# Nanobody mutations against a Cryobacterium WYL domain-containing protein

Target sequence: MSALEQATVDQVTVNLTYTAAEGQTTRREVEPMIFALTAGQWKLVAWCRLREGIRWFALTRIQRATVTRHPCTGHQIEEIGKPPTLAHSVHF

Starting nanobody, numbered sequentially: QVQLQESGGGLVQAGGSLRLSCAASGSPFVPNGMGWYRQAPGKQREFVAISLVFTTEYAGSVKGRFTISRDNAKNTVYLQMNSLEPEDTAVYYCNVKLLGNEYWGQGTQVTVSA

Co-folded model of the target and the binder:
């Protein structure tokens, strides 16, 4: 946890080992941006380099975070938008 | 856009205590880090303490004497300074880190008399 927070402050990338809600575990390089509390759960808001988009990662589903030496691109806070409401999107 | 309001400095005798506060406004997000640096006359600005979202870090010279805490609902960081020594005399600057940007307070004077 402290290494992930320090990477966010230092603006370097992190390789996340992440388990999605459906159980699949993948690894991805992200540019960490902020931590946000959404619906009682802490999320890491980060730019996913391979998907070229912002994603919200539940902290409880991050299995491992490995800090790199790669500098972040400098994405702006205004790009973050609203937290995802995937459950609401699935309803309608 | 982030604005900082510092308070809590002053004059105190050695062995005394002070509590510094710094409130950040102008952002809906919890800052990545909120903390304090200090600069004594004729010296370079030096790190004192930082509260990250879940963890804290201290300069070795203040460990055990200073305690940093933050209230994320108010985006406010506090520095409790106990067992103050004359060597702690400095201007203390609030520092806020948010998404690769740094914001600095105007500084507050802390003077510790022997």
């Amino acid at each position: 946890m402290s290494a992930l927070e320090q990477a966010t402050v230092d603006q370097v990338t992190v390789n996340l080992t992440y388990t999605a809600a459906e159980g699949q575990t993948t690894r991805r390089e992200v540019e960490p941006m902020i931590f946000a509390l959404t619906a009682g759960q802490w999320k890491l808001v980060a730019w996913c380099r391979l998907r070229e988009g912002i994603r919200w990662f539940a902290l409880t589903r991050i299995q491992r975070a490995t800090v790199t030496r790669h500098p972040c691109t400098g994405h702006q806070i205004e790009e973050i938008g609203k937290p995802p409401t995937l459950a609401h999107s699935v309803h309608f | 856009q982030v604005q900082l309001q510092e308070s809590g400095g002053g004059l105190v005798q050695a062995g005394g205590s002070l509590r510094l506060s710094c409130a950040a406004s102008g952002s809906p997000f919890v800052p990545n880090g909120m903390g304090w640096y200090r600069q004594a006359p004729g010296k370079q600005r030096e790190f004192v303490a930082i509260s990250l979202v879940f963890t804290t870090e201290y300069a070795g010279s203040v460990k055990g004497r200073f305690t940093i805490s933050r209230d994320n609902a108010k985006n406010t960081v506090y520095l409790q300074m106990n067992s103050l020594e004359p060597e702690d005399t400095a201007v203390y600057y609030c520092n806020v880190k948010l998404l690769g940007n740094e914001y600095w307070g105007q500084g507050t004077q802390v003077t510790v008399s022997a």

All structures and binding effects described here are computed, and none has been measured.

## L52R and F54A

This double mutation in CDR2 ranks far lower than the starting design. In the parent, binder L52 rests against target E5, while F54 contacts target M1, E5, F35, W42 and L59. The candidate has no reliable pose. Removing a ring from such hydrophobic surroundings is a plausible cause, though the new arginine may contribute.

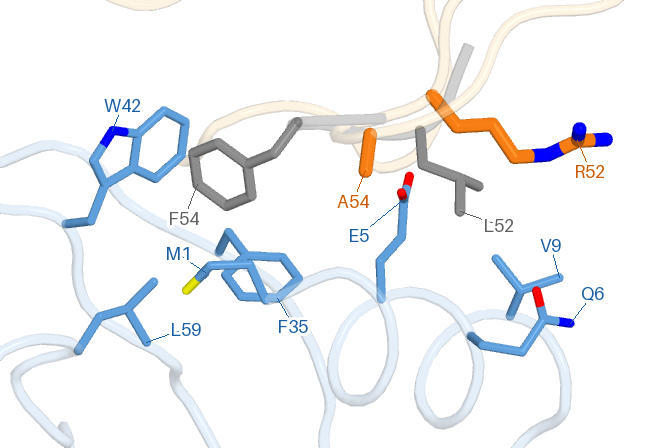
F54A and L52R near target E5, F35 and W42, with old side chains gray, new ones orange and target residues blue. In every panel, a dashed line is a polar contact in that particular model; the text goes by what most predictions agree on, which may be fewer bonds.

## V30I and L99A

The pair is predicted to be advantageous and becomes the parent. In CDR1, V30 only grazes target F35, whereas the longer I30 reaches target W42. In CDR3, A99 keeps leucine's contacts with target M33 and I77 but gives up Q76. Added hydrophobic packing may explain the gain, but neither mutation is tested alone.

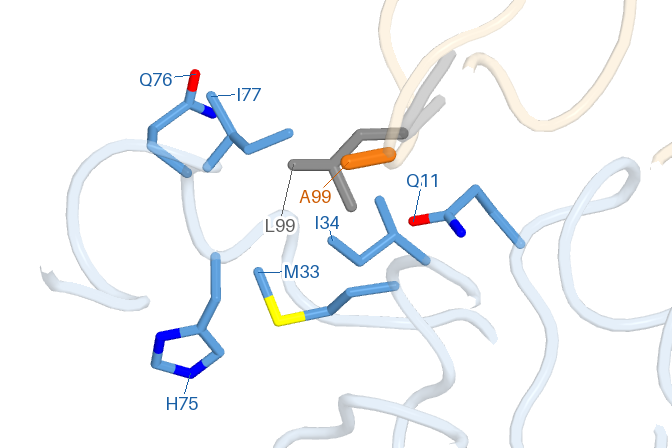
L99A beside target M33, Q76 and I77.

## N32M

Predicted affinity is lower with N32M, so the parent stays. In CDR1, N32 touches target T8 and hydrogen-bonds to the backbone of target M33. Methionine spreads across target E5, T8, V9 and F35 but loses that bond, and binder T55 loses its backbone hydrogen bond to E5. The wider contact apparently does not repay the disturbance.

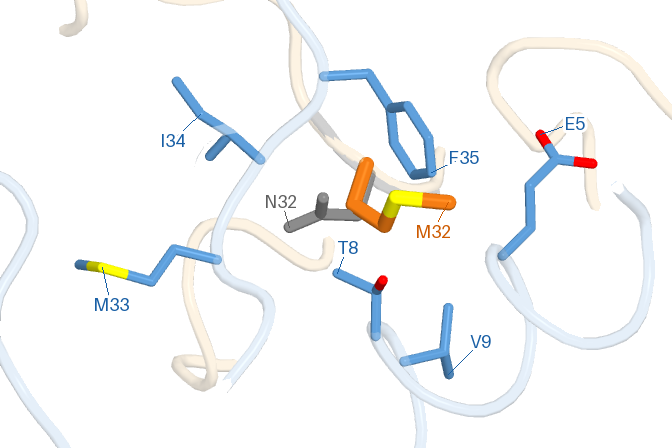
N32M among target E5, T8, V9, M33 and F35.

## P28L and F54Y

This candidate ranks far lower and is dropped. Binder P28 has no lasting target contact, while tyrosine adds a hydroxyl to the ring lying against target F35, W42 and L59. No dependable pose emerges. The hydroxyl may fit poorly there, or losing proline may alter CDR1.

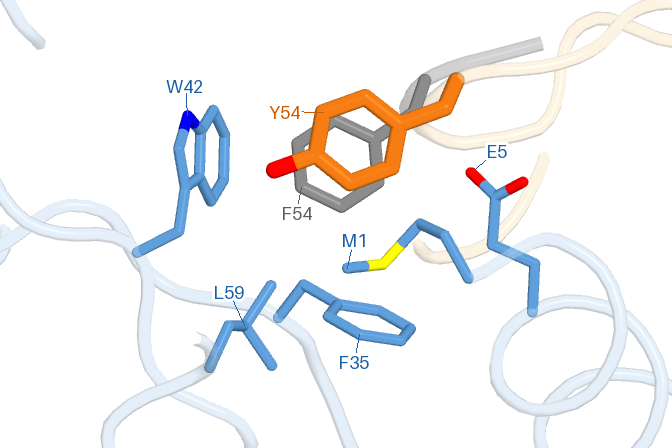
F54Y with target M1, E5, F35, W42 and L59.

## L52F and F54L

Exchanging these residues is predicted to be damaging, and the parent is kept. Binder F52 adds target V9 to its E5 contact. L54 retains target M1, W42 and the backbone hydrogen bond to E5, but no longer reaches F35 or L59. Binder A99 also leaves target M33. Leucine seems to fill the ring's space incompletely.

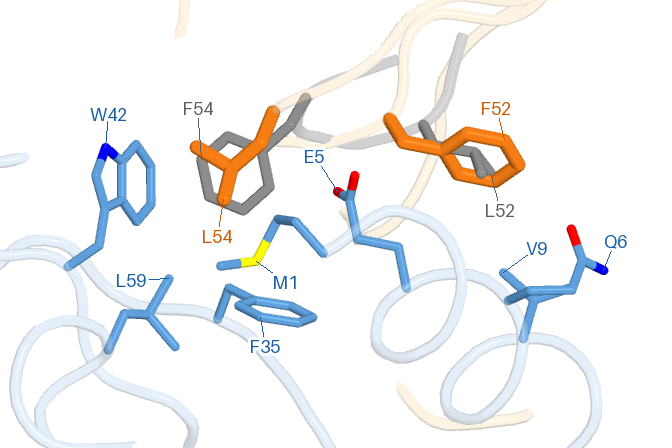
F54L and L52F near target E5, V9, F35 and W42.

## F54V

On its own, F54V ranks far lower and is discarded. Valine keeps target M1, E5 and the backbone hydrogen bond, but loses F35, W42 and L59. Although binder L52 gains target V9, I30 loses W42 and T55 loses its backbone bond to E5. Hydrophobicity alone appears insufficient at position 54, where size and shape also matter.

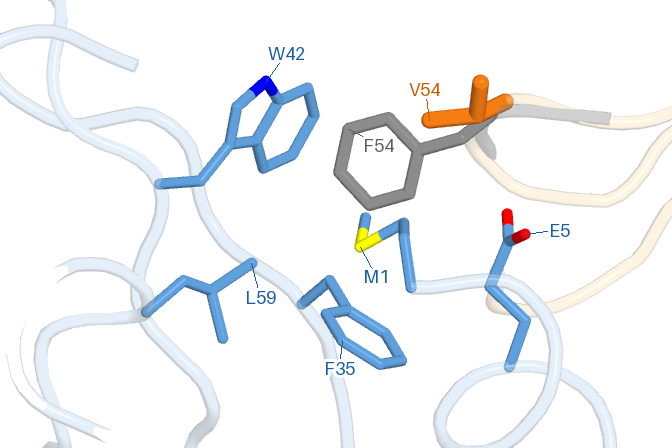
F54V with target M1, E5, F35, W42 and L59.

## V53P

Predicted affinity is much lower, leaving the parent in place. In CDR2, V53 lies against target F35 and W42 and hydrogen-bonds to E5 through its backbone. Proline, which has no backbone NH, touches E5 and F35 but loses the bond, and both it and binder I30 miss W42. New contacts from binder N32 to target I34, and hydrogen bonds from A99 to target M33 and N101 to target Q76, do not appear to compensate.

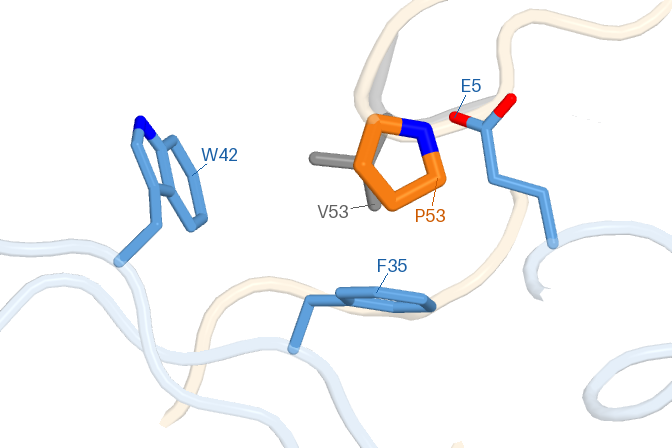
V53P beside target E5, F35 and W42.

## I30A and G100Q

The combination ranks lower and is not kept. In CDR3, G100 scarcely meets target Q11, while glutamine contacts Q11 and G74 and hydrogen-bonds to the G74 backbone. Binder N32 also gains target I34. However, A30 loses target W42, and binder T55 loses its backbone bond to E5. These losses may outweigh the additions.

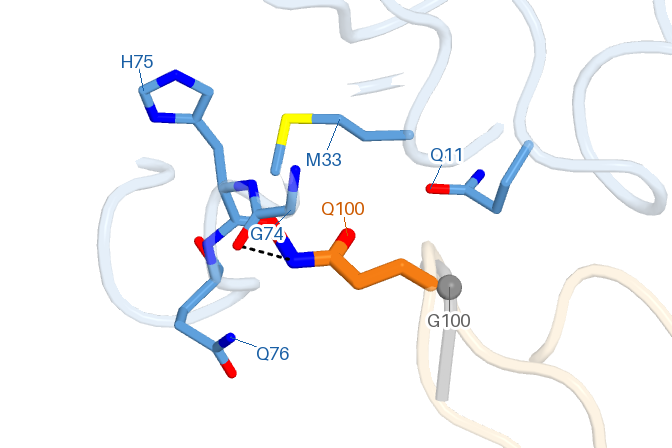
G100Q near target Q11, G74 and Q76.

## L52D and F54Y

Together these are predicted to be severely damaging, and the parent stands. No trustworthy pose is found. Aspartate puts a negative charge where binder L52 touches the acidic target E5, and tyrosine again adds a hydroxyl in a largely hydrophobic site. Either could be responsible.

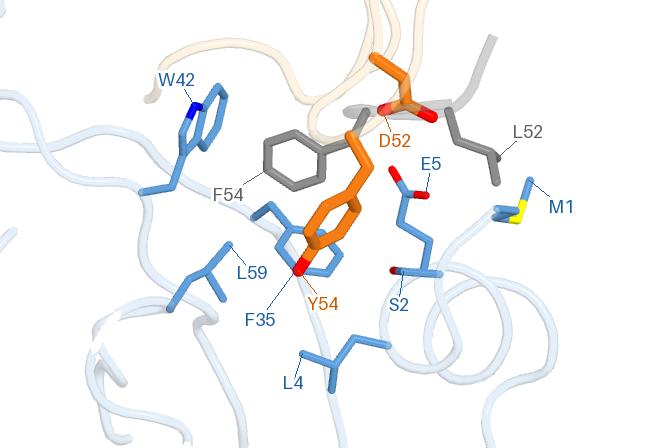
F54Y and L52D near target E5, F35, W42 and L59.

## L52F

Alone, L52F ranks higher and is carried forward. The ring keeps target E5 and extends along the same helix to V9, although binder N32 loses target T8. Broader coverage of the helix probably helps. This result also points to F54L as the costly half of the earlier exchange.

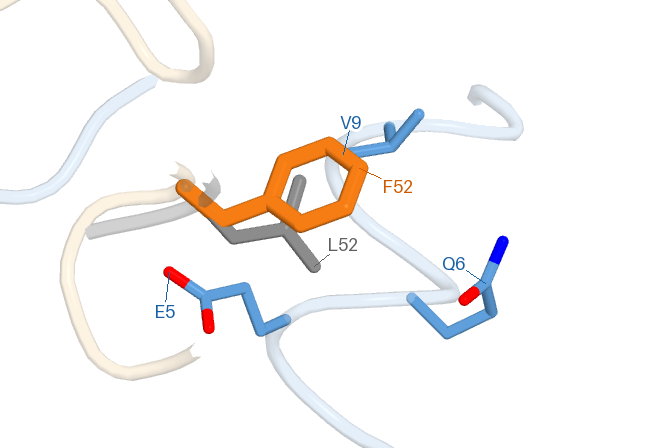
L52F against target E5, Q6 and V9.

## F54N and E57S

This CDR2 candidate ranks far below the new parent and is set aside, with no reliable pose. Binder E57 only brushes target Q6, so serine removes little direct contact. The likelier cause is the small, polar asparagine replacing F54 against target F35, W42 and L59.

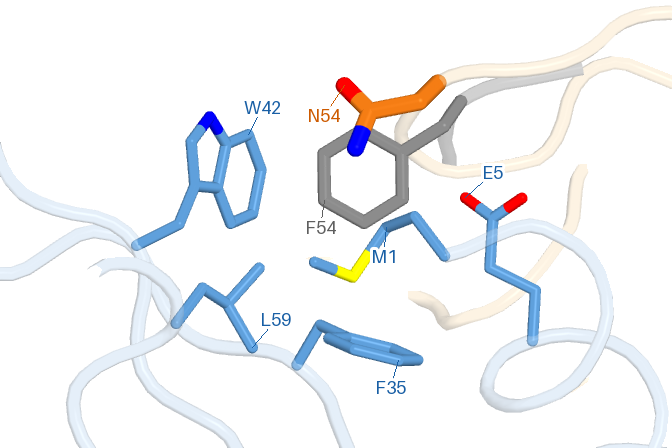
F54N with target M1, E5, F35, W42 and L59.

## F52W and F54R

The pair is predicted to be highly damaging and is not retained. Tryptophan enlarges the binder ring beside target E5 and V9, and arginine brings charge into the hydrophobic site of F54. The placement of the nanobody becomes uncertain, so crowding and an unfavorable charge cannot be told apart.

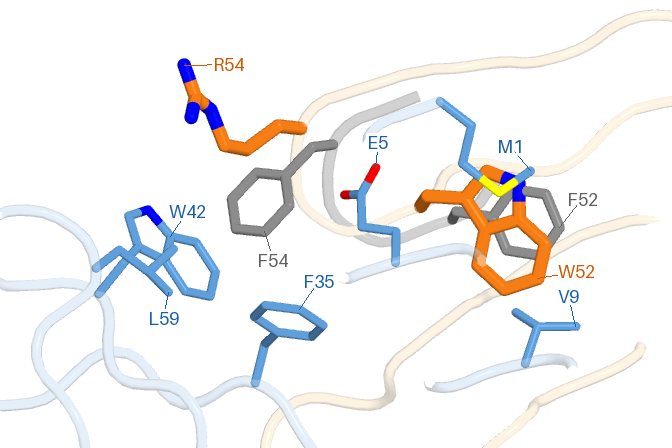
F54R and F52W near target E5, V9, F35 and W42.

## I30R and F52L

The candidate ranks far lower, and the parent is unchanged. There is no credible pose. F52L merely restores the previous parent's leucine, which supported a bound model, so I30R is implicated. A long, charged side chain seems a poor substitute for isoleucine against target W42.

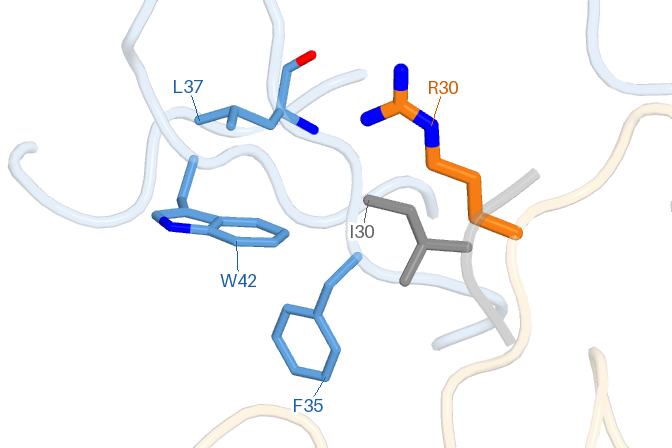
I30R, laid onto the parent's pose, near target F35, L37 and W42.

## F29W and T55V

These mutations are predicted to be tolerated, with about the same rank, and the parent is retained. In CDR1, F29 contacts target I34, I77 and I80; tryptophan keeps these and adds A36, W56, K82 and P83. In CDR2, V55 touches target M1 but loses threonine's hydrogen bonds to E5. Binder F52 gains M1 as F54 loses it. Extra packing may offset the lost bonds, or both mutations may matter little.

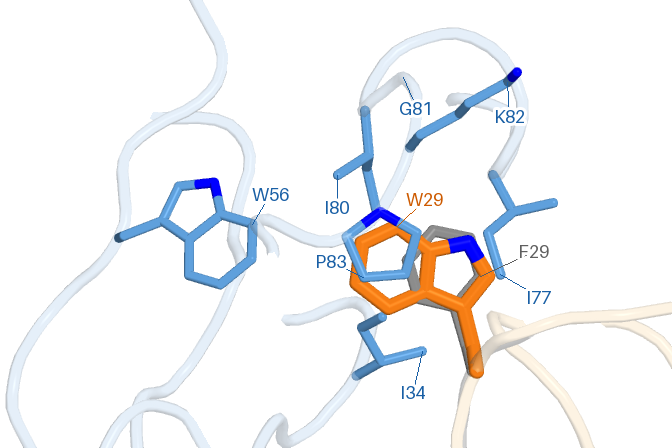
F29W among target I34, W56, I77, I80 and P83.

## F29I and G100A

Predicted affinity is far lower, so neither mutation is kept. Binder I29 holds target I34 and I77 but trades I80 for F92. A100 touches target G74, and binder N32 regains target T8. The contacts do not readily explain so large a drop; losing the aromatic ring or glycine's flexibility could contribute.

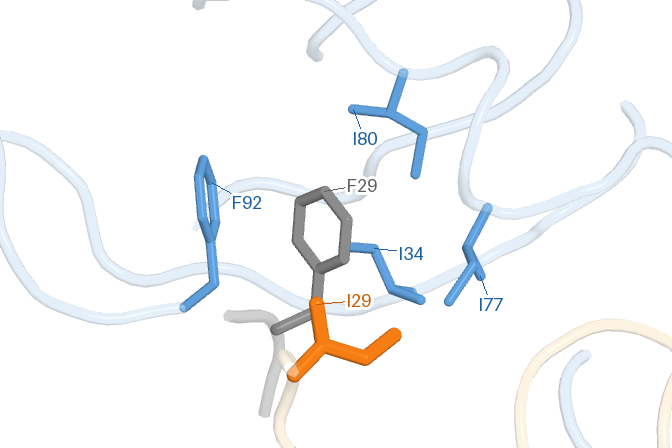
F29I near target I34, I77, I80 and F92.

## N32L and A99L

This candidate ranks far lower and is abandoned. Like methionine before it, binder L32 contacts target E5, T8, V9 and F35 without the hydrogen bond to M33. L99 touches target I34 and I77 instead of M33, while binder F52 loses E5 and L98 loses I77. The larger side chains may push neighboring binder residues out of place.

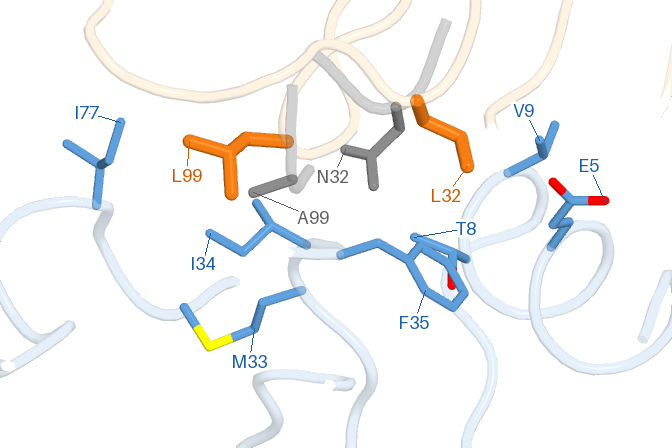
N32L and A99L near target T8, M33, I34 and I77.

## S27R and F52Y

The prediction for this pair is strongly damaging, and the parent remains. In CDR1, S27 just skims target I77, whereas arginine rests against it and forms a salt bridge with target E78. Binder Y52 keeps target E5 and V9 and adds M1. These apparent gains leave the drop unexplained.

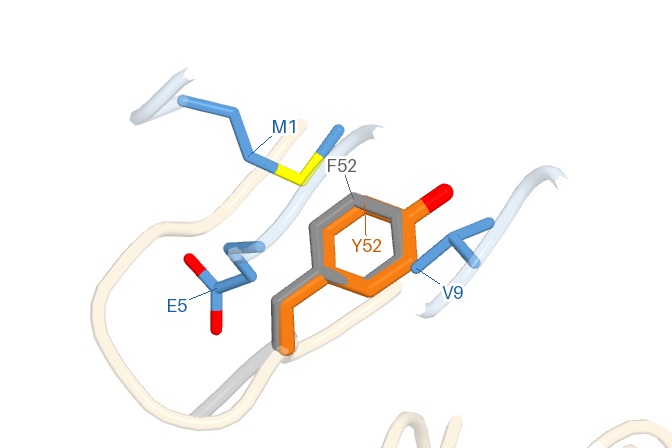
F52Y beside target M1, E5 and V9.

## F54Y and G100L

Again the candidate ranks far lower and is dropped, with no dependable pose. Leucine adds bulk at binder position 100, near target Q11. F54Y has now given this result with three different partners, suggesting that the hydroxyl is unwelcome near target F35, W42 and L59, although it is never tested alone.

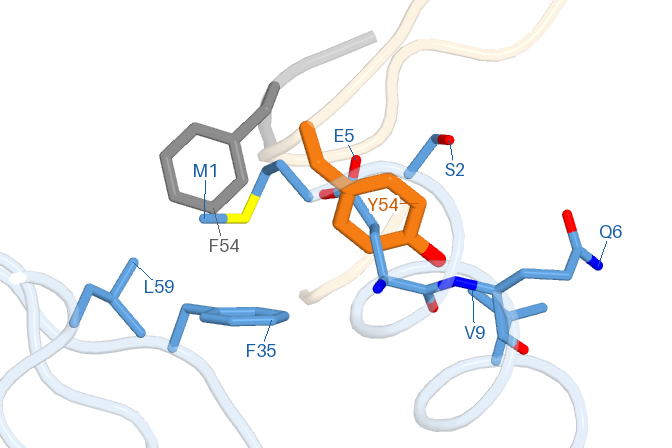
F54Y, laid onto the parent's pose, near target M1, E5, F35 and L59.

## P28N and N32P

This CDR1 pair ranks higher and becomes the parent. Binder position 28 has no persistent target contact before or after. P32 gives up the hydrogen bond to target M33 but keeps I34 and contacts T8, while binder F52 gains target Q6. That bond is therefore dispensable here, and methionine and leucine may have suffered more from their shape or bulk. Compact proline may also steady the loop, though N28 could share the credit.

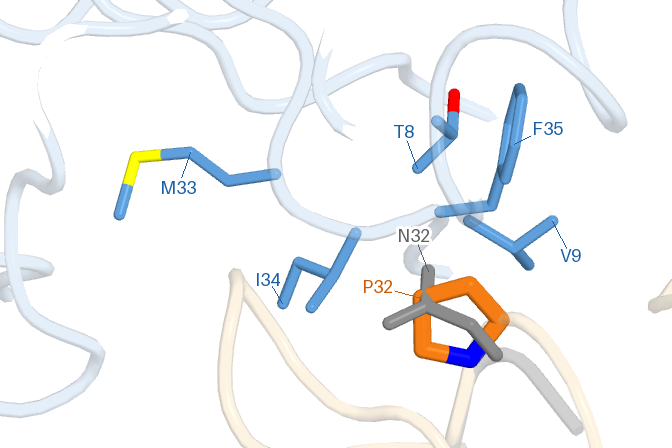
N32P near target T8, M33 and I34.

## The final design and the target's preferences

The last parent is the best design overall, carrying P28N, V30I, N32P, L52F and L99A. It ranks far higher than the start, and its interface is predicted with confidence.

Final sequence: QVQLQESGGGLVQAGGSLRLSCAASGSNFIPPGMGWYRQAPGKQREFVAISFVFTTEYAGSVKGRFTISRDNAKNTVYLQMNSLEPEDTAVYYCNVKLAGNEYWGQGTQVTVSA

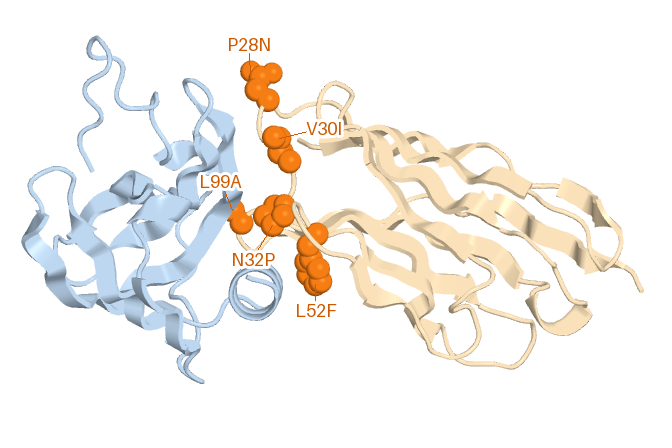
The final complex, with the target pale blue, the binder pale orange and side chains that differ from the start as orange spheres.

The predictions favor an interface centered on CDR2. Binder F54 fills the site formed by target M1, E5, F35, W42 and L59, and every candidate replacing it ranks lower. V53 adds hydrophobic contact, and the backbones of positions 53 to 55 hydrogen-bond to target E5. Phenylalanine is preferred to leucine at position 52, along the target helix from E5 to V9.

Around this core, the models favor an aromatic residue at binder position 29 against target I34, I77 and I80, isoleucine at 30 against W42, and a compact residue at 32. In CDR3, K97 meets target V9, L98 meets I77, and a small alanine suffices at 99 beside M33.

The predictions argue against shrinking F54 or making it polar, against proline at 53, arginine at 30, and methionine or leucine at 32. Extra contacts at the edges, even a salt bridge, do not by themselves signal higher predicted affinity.